# Nanobody Substitutions Against an Actinomycetota DNA-Binding Protein

The target is a DNA-binding protein from Actinomycetota; the sequence may be one domain of it.

Target sequence: MAGPPRFLTLTDVAETLNTSSAQVYALVRRGELPAIKLGGRGQWRVEAEKLEEYIAGLYRATEEYVERHPFVDTETPDQPVVDEPEQAGEAG

Starting nanobody, numbered sequentially along the chain: QVQLQESGGGLVQAGGSLRLSCAASGSGATVGFVTWYRQAPGKQREWVATMLTAGKTYYASSVEGRFTLSRDNAKNTVYLQMNSLKPEDTAVYYCNLLQDAKHYWGQGTQVTVSS

This is the structural model for those sequences.
């Protein structure tokens, strides 16, 4: 290899985010994670810097969320977080 | 606020080994995407090795099989184990962290391999 990896496969991204390739594909298709498509066979590549920009954005969104939703000591960690507004087609 | 500190360089005879460390500190600093470069006197800086946040590693062909990246998350440190060192490995070694869309650099650590 002649230089540092510039472009990552969706599998590389999924390993980085500790999630599935299917979920990464969805991020790319929704335009949330910038990527390039190589040819008509659906080979996708994500620039390493774009992935790190995406991760930085998630940190900021999480900090905002935590600031707006104060933690209480009686909160149960295993209680599911309700995502129904997002599943109900909430824009975002 | 992210700071990198390289260490572990020194003088070693050919065939010897050194382990370089790149320790990240500061609020929010995490050794995820880390790259080592080196620059020999009178030459352009060259890529040595990269570790992705998930731990997958890539090496320049000139060092593959001899150099190994590893990470200790508890110490927020990436290591570059350098074995079977050759005089051509003599250089200042730099650690680069890509985090928050920014590149952070250490000061460099000198590695000198004598014949």
């Amino acid at each position: 290899m002649a230089g540092p990896p510039r472009f990552l496969t969706l599998t590389d991204v999924a390993e980085t985010l500790n999630t599935s390739s299917a979920q990464v594909y969805a991020l790319v298709r929704r335009g949330e994670l910038p990527a390039i498509k190589l040819g008509g066979r659906g080979q996708w590549r994500v620039e390493a810097e774009k992935l790190e920009e995406y991760i930085a954005g998630l940190y900021r969104a999480t900090e905002e969320y935590v600031e707006r939703h104060p933690f209480v000591d009686t909160e149960t960690p295993d209680q599911p977080v309700v995502d129904e507004p997002e599943q109900a087609g909430e824009a975002g | 606020q992210v700071q990198l500190q390289e260490s572990g360089g020194g003088l070693v005879q050919a065939g010897g080994s050194l382990r370089l460390s790149c320790a990240a500190s500061g609020s929010g600093a995490t050794v995820g995407f880390v790259t080592w470069y080196r620059q020999a006197p009178g030459k352009q800086r060259e890529w040595v090795a990269t570790m992705l946040t998930a731990g997958k590693t890539y090496y320049a062909s000139s060092v593959e099989g001899r150099f190994t990246l590893s990470r200790d998350n508890a110490k927020n440190t990436v290591y570059l184990q350098m074995n079977s060192l050759k005089p051509e490995d003599t250089a200042v070694y730099y650690c680069n962290l890509l985090q928050d869309a920014k590149h952070y650099w250490g000061q460099g650590t000198q590695v000198t391999v004598s014949s």

All structures and outcomes here, whether better, worse or unchanged, are computed estimates, not measurements.

## T53R + A54Y + Y58M

The binding outlook for T53R + A54Y + Y58M is likely negative: this candidate is predicted to bind worse than the starting design, which remains the reference. All three substitutions sit in CDR2. They bring in a long positive charge at 53, a bulky aromatic ring at 54, and a flexible methionine in place of the tyrosine at 58. Neither the starting design nor this candidate settles into a pose that can be trusted, so there are no contacts to explain the drop, and no way to tell which substitution is responsible.

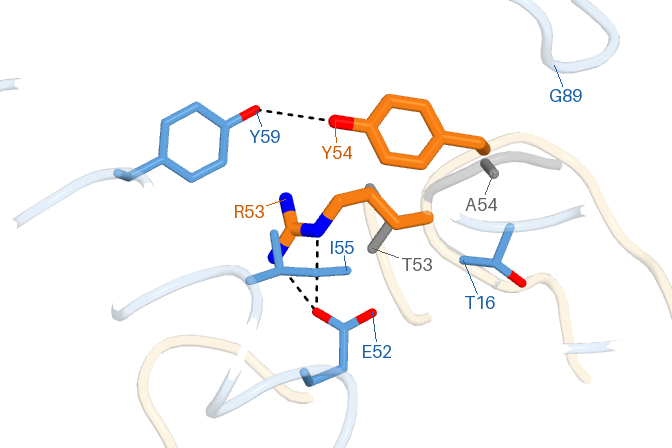
T53R and A54Y, with the old side chains in gray, the new ones in orange and target residues including Glu52, Ile55 and Thr16 in blue; the old binder is laid onto the new pose. These views use one predicted model apiece and draw its polar contacts as dashes; a bond that most other predictions lack is treated as absent in the text.

## L52Y + A54W + Y59V

In silico, L52Y + A54W + Y59V should not noticeably alter affinity for the target, and the reference stays as it was. This is another CDR2 set: two large aromatic side chains go in at 52 and 54, while one comes out at 59. Again, no reliable pose emerges before or after. The added aromatic surface has no dependable partner on the target, and the neutral result can't be divided among the three positions.

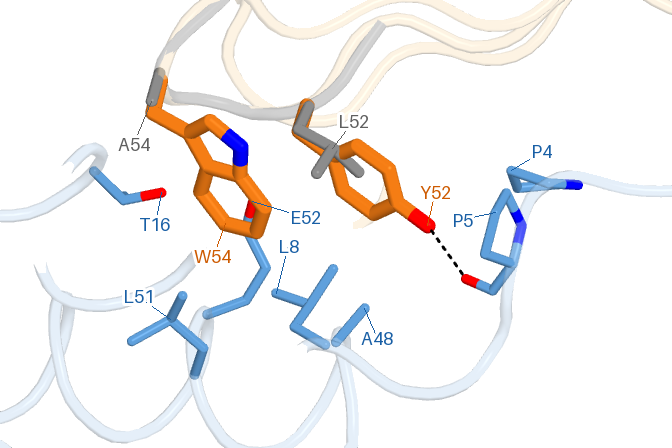
L52Y and A54W beside target residues including Leu8, Thr16 and Glu52, with the old binder laid onto the new pose.

## T53R

With T53R alone, binding is predicted to improve greatly over the running best. This candidate becomes the reference, and Arg53 is carried forward.

Thr53, in CDR2, had no dependable contact. Arg53 sits against Thr16, Glu52 and Ile55 on the target's helices and forms a salt bridge with Glu52. The likely reason is charge: arginine offers a positive group to an acidic residue, which threonine cannot do. The same substitution was present in the first candidate, so whatever held that one back presumably came from its companions, A54Y and Y58M, singly or together.

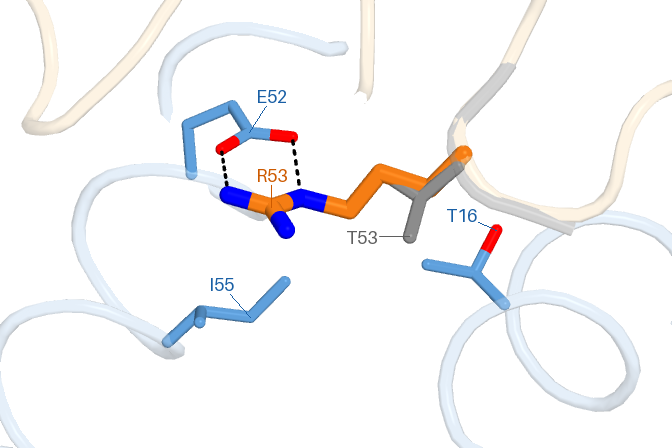
T53R beside target residues Thr16, Glu52 and Ile55.

## T35M + L98I

This variant carries T35M + L98I, and the verdict is strongly destabilizing for predicted binding. The reference does not change.

Residue 35, in CDR1, rests on the target's Pro4 as either threonine or methionine. Residue 98, in CDR3, changes more. Leu98 packs against Ala48, Glu49 and Glu52, whereas Ile98 only grazes the two glutamates and loses Ala48. Elsewhere, the binder's Tyr37 lets go of Pro4 and Arg53 loses its packing on Glu52. New contacts from Phe33 to Glu52, and from the Ser61 side chain to the backbone of Met1, do not rescue the prediction. Leucine and isoleucine are equally greasy but differently shaped, so shape may be what matters at 98, though the pairing leaves that unproven.

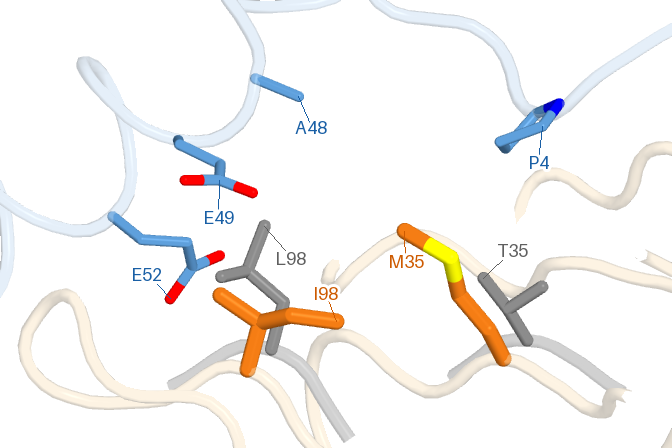
T35M and L98I beside target residues Pro4, Ala48, Glu49 and Glu52.

## L52I + D100R

Here's my read on L52I + D100R: probably a gain in affinity, by prediction. Both substitutions are carried forward into a new reference.

In CDR2, Ile52 keeps the contacts Leu52 had, with the target's Leu8 and Asp12. In CDR3, Asp100 made only slight contact with Glu52 and Ala56. Arg100 packs on Ala56 and Tyr59, and its backbone hydrogen-bonds to Glu52. One plausible reason is that the swap removes a negative charge from beside the acidic Glu52. Thr50 also gains contact with Pro4, while Ala54 and Lys56 now pack on Asp12. The contacts change more at 100 than at 52, but the two substitutions were not tested separately.

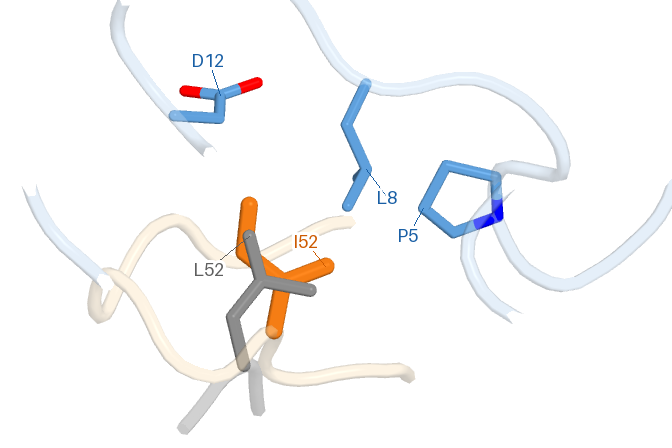
L52I beside target residues Pro5, Leu8 and Asp12.

## T50M + A54N

For T50M + A54N, the predicted consequence is that binding worsens, and by a wide margin. The reference is kept.

Both residues are in CDR2. Met50 holds the same two target prolines, Pro4 and Pro5, that Thr50 did. Asn54 gives up Ala54's packing on Asp12 and turns to Glu15 instead, packing on it and hydrogen-bonding to it. The framework residue Trp47 also shifts, from Ala2 to Pro5. On paper this looks like an even trade, so the contacts do not account for so large a loss.

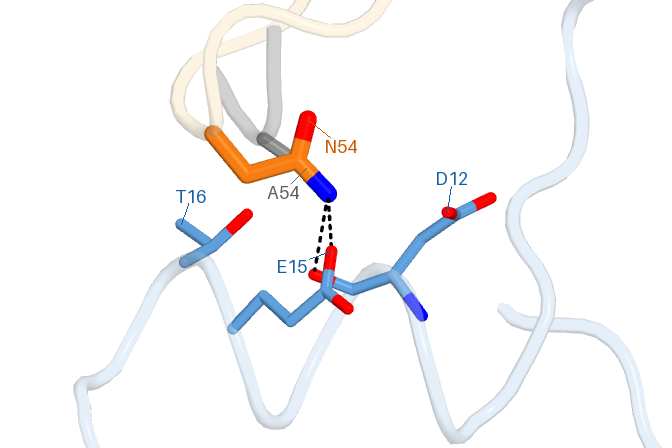
A54N beside target residues Asp12, Glu15 and Thr16.

## T50I + R100N

The binding outlook for T50I + R100N is clearly negative: the predicted loss is large, and the reference stands.

In the reference, Thr50 sits on the target's Pro4 and Pro5, while Arg100 packs on Ala56 and Tyr59 with a backbone hydrogen bond to Glu52. With Ile50 and Asn100, the model no longer finds a trustworthy pose, so none of these contacts can be counted on. Asparagine is shorter than arginine and may cover less of the Ala56 and Tyr59 surface, but the isoleucine at 50 could be equally to blame.

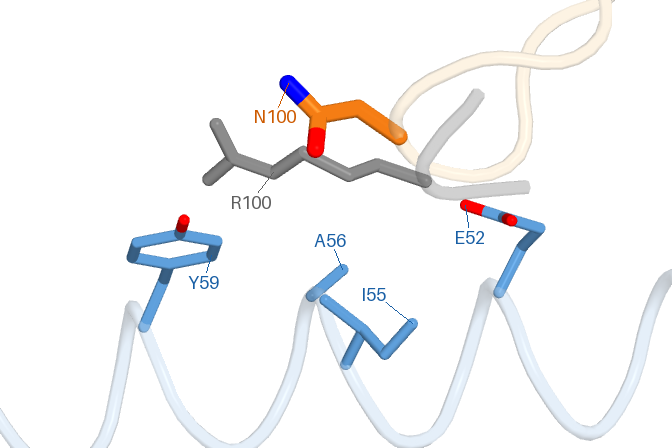
R100N beside target residues Glu52, Ile55, Ala56 and Tyr59.

## A101P

In silico, A101P should lower affinity for the target substantially. The reference is unchanged, and because this is a single substitution, the predicted loss belongs to it.

Pro101 still packs on the target's Glu53, just as Ala101 did in CDR3. The damage shows up next door: Arg100 loses both its backbone hydrogen bond to Glu52 and its packing on Tyr59. In CDR2, Ala54 comes away from Asp12. Phe33 picks up Pro4 and Pro5, which is not enough to compensate. Proline's rigid backbone probably disturbs the shape of the loop around it.

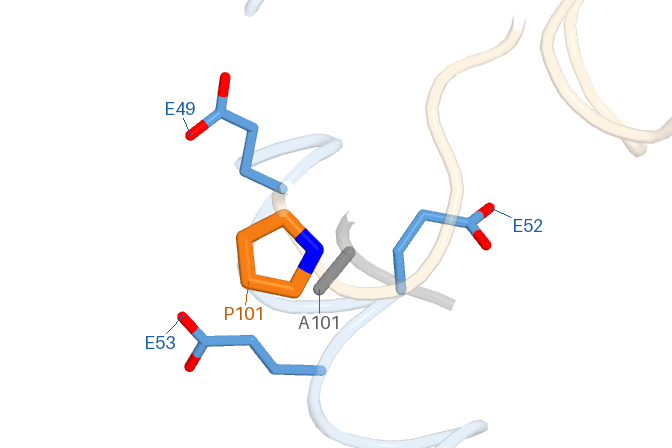
A101P beside target residues Glu49, Glu52 and Glu53.

## I52V + Y58F

With I52V + Y58F, binding is predicted to deteriorate sharply versus the running best, so the reference remains in place.

Phe58 keeps Tyr58's packing on the target's Met1 and Pro5. Val52 does less well than Ile52: it has only slight contact with Pro5 and Leu8 and no longer packs on Asp12. Ala54 loses Asp12 too. Valine is a little smaller than isoleucine, which may leave this spot underfilled. Removing the tyrosine's hydroxyl could also matter, and this pair cannot separate the two effects.

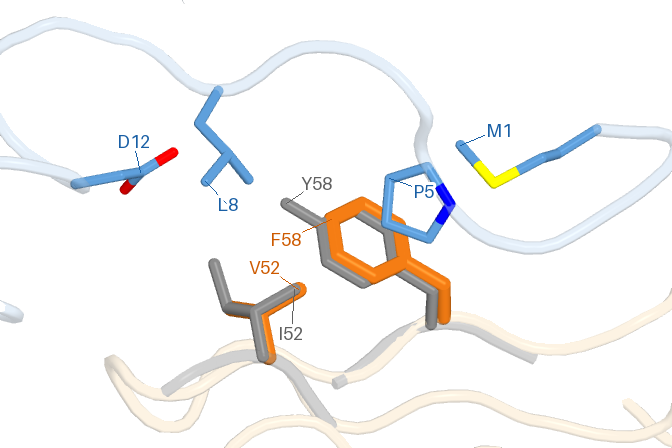
I52V and Y58F beside target residues Met1, Pro5, Leu8 and Asp12.

## F33Y + Q99F + R100L

This variant carries F33Y + Q99F + R100L, and the verdict is stabilizing for predicted binding. All three substitutions are carried forward, giving a new reference.

In CDR1, Tyr33 keeps Phe33's packing on the target's Ala48 and adds a side-chain hydrogen bond to the backbone of Pro5. In CDR3, residue 99 makes only slight contact with Glu52 before and after. Leu100 retains the backbone hydrogen bond to Glu52 and the packing on Ala56 and Tyr59, and it also reaches Ile55. Ala101 now packs on Glu52 as well. A greasy leucine probably suits this largely nonpolar patch, but the gain belongs to the trio as a whole.

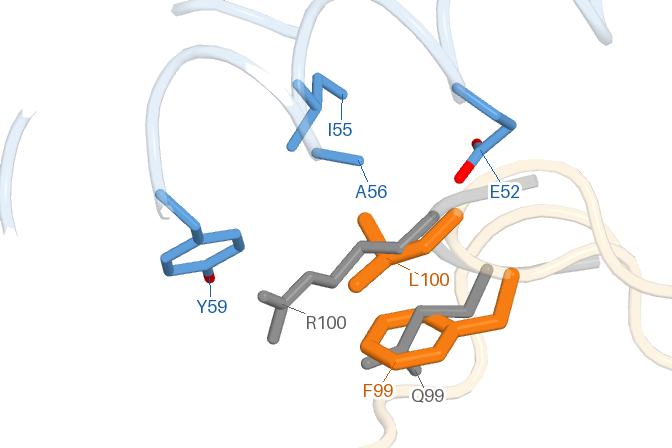
Q99F and R100L beside target residues Glu52, Ile55, Ala56 and Tyr59.

## T50Y + L100F

Here's my read on T50Y + L100F: probably a loss in affinity, and a large one by prediction. The reference holds.

This candidate puts aromatic rings at 50 in CDR2 and 100 in CDR3. The reference has compact Thr50 on the target's Pro4 and Pro5, and Leu100 on Ile55, Ala56 and Tyr59. With both replaced, no dependable pose remains. Extra bulk may be poorly tolerated at one or both positions, but the result does not say which.

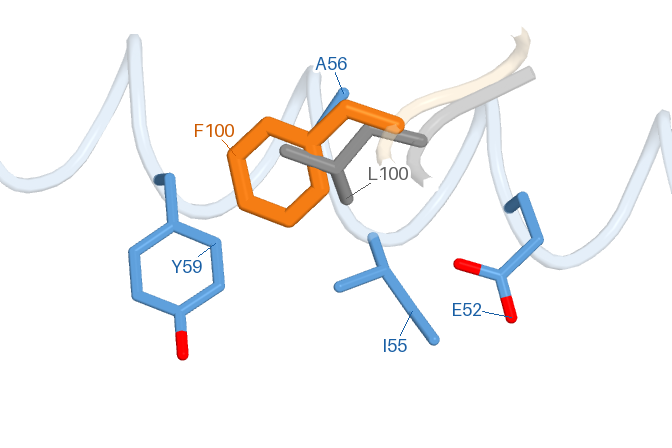
L100F beside target residues Glu52, Ile55, Ala56 and Tyr59.

## T50N + L100G

For T50N + L100G, the predicted consequence is that binding worsens, and the reference is retained.

Asn50 still packs on the target's Pro4 and Pro5. At 100 the contacts thin out: Gly100 only grazes Glu52 and Ala56, without Leu100's backbone hydrogen bond or its contacts with Ile55 and Tyr59. Ala101 also loses Glu52. Small gains, Thr35 on Pro4 and Arg53 packing on Glu52, do not offset this. Glycine has no side chain to cover the patch, which probably contributes, although T50N may play a part too.

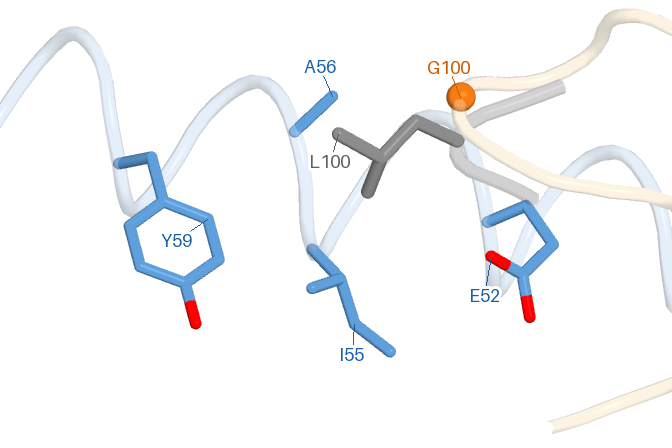
L100G beside target residues Glu52, Ile55, Ala56 and Tyr59.

## L100Y

The binding outlook for L100Y is likely negative, and the reference keeps leucine. As a lone substitution, it gives a clean comparison at this CDR3 position.

Tyr100 preserves the backbone hydrogen bond to the target's Glu52 and the packing on Ala56 and Tyr59, but it loses Ile55. Ala101 gives up Glu52, while Arg53 gains packing there. The larger, more polar aromatic side chain probably fits this patch less well than leucine does.

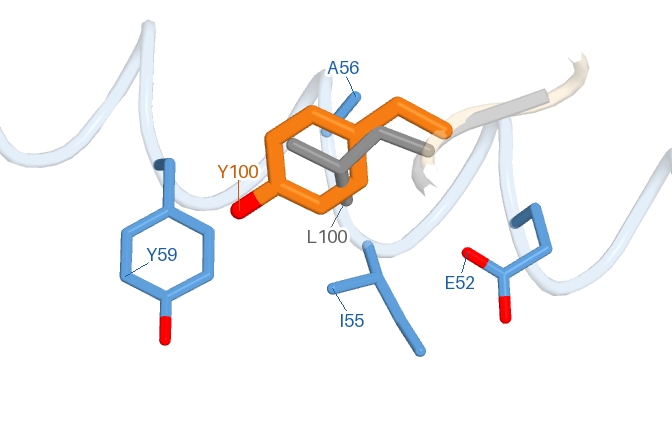
L100Y beside target residues Glu52, Ile55, Ala56 and Tyr59.

## R53Y + Y58I

In silico, R53Y + Y58I should lower affinity for the target by a large amount. Nothing is carried forward.

Tyr53 is far from idle: it packs on the target's Leu8, Thr16 and Leu51 and hydrogen-bonds to Glu52. What it lacks is Arg53's salt bridge with Glu52 and its packing on Ile55. Ile58 keeps Tyr58's contacts with Met1 and Pro5. Thr35 gains Pro4, and Ala54 moves from Asp12 to Glu15. A neutral tyrosine cannot replace arginine's positive charge, which may explain part of the loss, with Y58I a possible contributor.

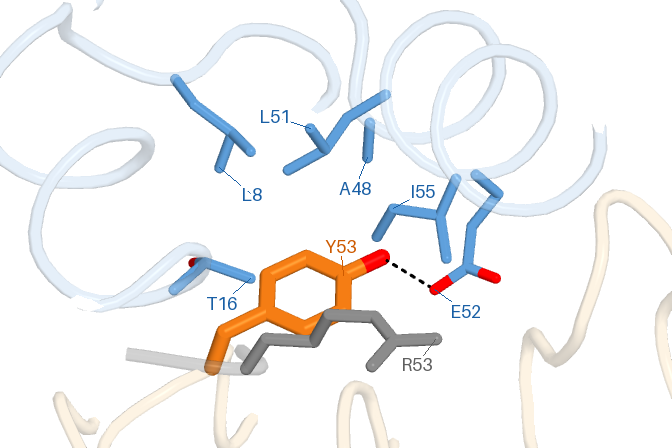
R53Y beside target residues including Leu8, Thr16, Leu51 and Glu52.

## I52A + A54M + Y58T

With I52A + A54M + Y58T, binding is predicted to deteriorate badly versus the running best, which stays in place.

These three CDR2 residues normally line the contact with the target's first residues and first helix: Ile52 on Leu8 and Asp12, Ala54 on Asp12, and Tyr58 on Met1 and Pro5. After the substitutions, no reliable pose is left. Alanine and threonine are smaller than the residues they replace and probably give up packing surface, but the individual contributions cannot be separated.

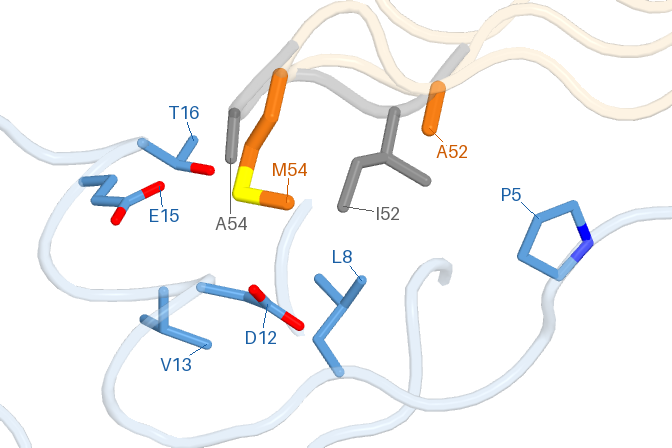
I52A and A54M beside target residues including Leu8, Asp12 and Glu15.

## Y33E + R53H + L98I

This variant carries Y33E + R53H + L98I, and the verdict is strongly destabilizing for predicted binding. The reference is untouched.

The substitutions replace Tyr33, which hydrogen-bonds to the backbone of the target's Pro5 and packs on Ala48; Arg53, with its salt bridge to Glu52; and Leu98, which packs on Ala48, Glu49 and Glu52. The model then loses any trustworthy pose. Glu33 brings a negative charge to a surface already rich in acidic residues, a likely liability, though all three changes may share the blame.

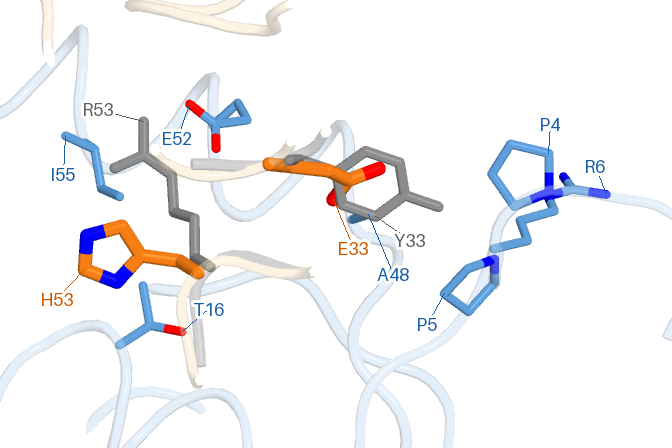
Y33E and R53H beside target residues including Pro5, Ala48 and Glu52.

## R53T + L100D + H103N

Here's my read on R53T + L100D + H103N: probably a loss in affinity, again large by prediction. The reference does not move.

Thr53 keeps packing on the target's Thr16 and hydrogen-bonds to Glu52, but the salt bridge and Ile55 are gone. Asp100 forms a salt bridge with the target's Arg60, yet packs only on Ala56. Asn103 has no steady partner, whereas His103 hydrogen-bonds to Glu49. Ala54, Lys56 and Ala101 lose packing on the acidic residues they touched, although Ala54 gains Thr16. Swapping a positive side chain for a neutral one, and a neutral one for a negative one, probably suits this acidic surface poorly.

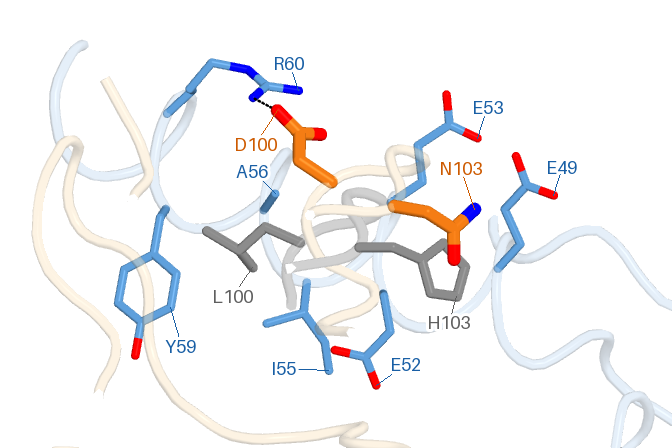
L100D and H103N beside target residues including Glu49, Ala56 and Arg60.

## Y33F + L100D

For Y33F + L100D, the predicted consequence is that binding worsens greatly. The reference is kept once more.

Phe33 packs on the target's Pro5, Ala48 and Glu52 but cannot make Tyr33's side-chain hydrogen bond. Asp100 again pairs with Arg60 and rests on Ala56, without Leu100's contacts to Glu52, Ile55 and Tyr59. Ala54 shifts from Asp12 to Glu15, Lys56 loses packing on Asp12, and Ala101 loses Glu52. The salt bridge to Arg60 apparently does not repay the lost greasy packing, though Y33F may share responsibility.

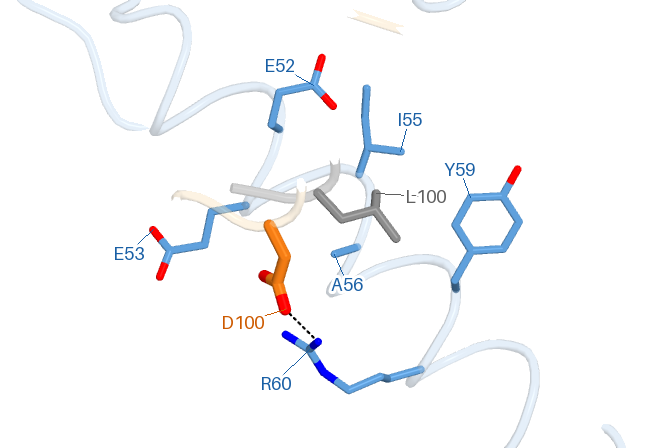
L100D beside target residues including Glu52, Ile55, Ala56, Tyr59 and Arg60.

## The final design

The overall best is the candidate that introduced F33Y + Q99F + R100L. Relative to the starting nanobody it carries F33Y, L52I, T53R, Q99F and D100L, and its predicted binding is far better.

Final nanobody sequence: QVQLQESGGGLVQAGGSLRLSCAASGSGATVGYVTWYRQAPGKQREWVATMIRAGKTYYASSVEGRFTLSRDNAKNTVYLQMNSLKPEDTAVYYCNLLFLAKHYWGQGTQVTVSS

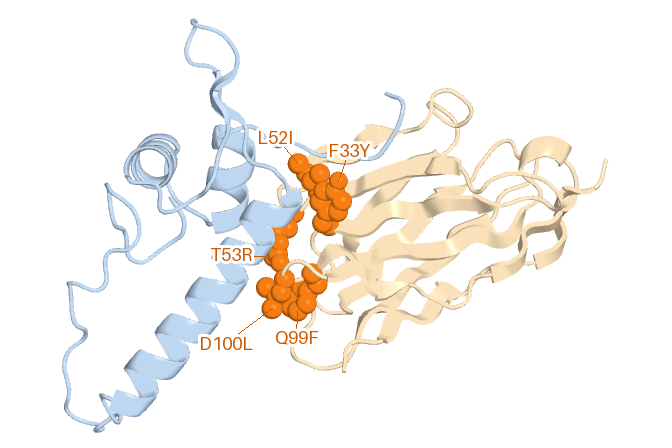
The whole final complex, with the target in pale blue, the binder in pale orange and the side chains that differ from the start as orange spheres.

## What this target wants from a binder

The predictions favor a binder that answers the target's acidic helices with positive charge and covers its nonpolar patches with well-fitted side chains. The clearest case is position 53, where arginine alone brought a large predicted gain and pairs with Glu52. Tyrosine, histidine and threonine there all appeared in losing combinations. Lys56, never varied, plays a similar part through its salt bridge with Asp12.

Position 100 favors leucine, set against Ile55, Ala56 and Tyr59. Tyrosine is predicted to be worse on its own; phenylalanine, glycine and aspartate also lost, but always with partners. Next to it, alanine at 101 should stay, since proline alone was costly.

Other preferences are more tentative because edits came together. Leucine at 98 and isoleucine at 52 look well shaped for their sites. Tyrosine at 33 combines packing with a hydrogen bond. Thr50 and Tyr58 cover the target's first loop, alongside Trp47, and no replacement at 50 or 58 appeared in a winning candidate. Ala54 likewise has no successful substitute, and His103 supplies a hydrogen bond to Glu49. The value of Phe99 is unresolved, as it makes little contact.

What to avoid, on these predictions, is added negative charge at 33 or 100, proline at 101, and the assumption that a new contact makes up for a lost one.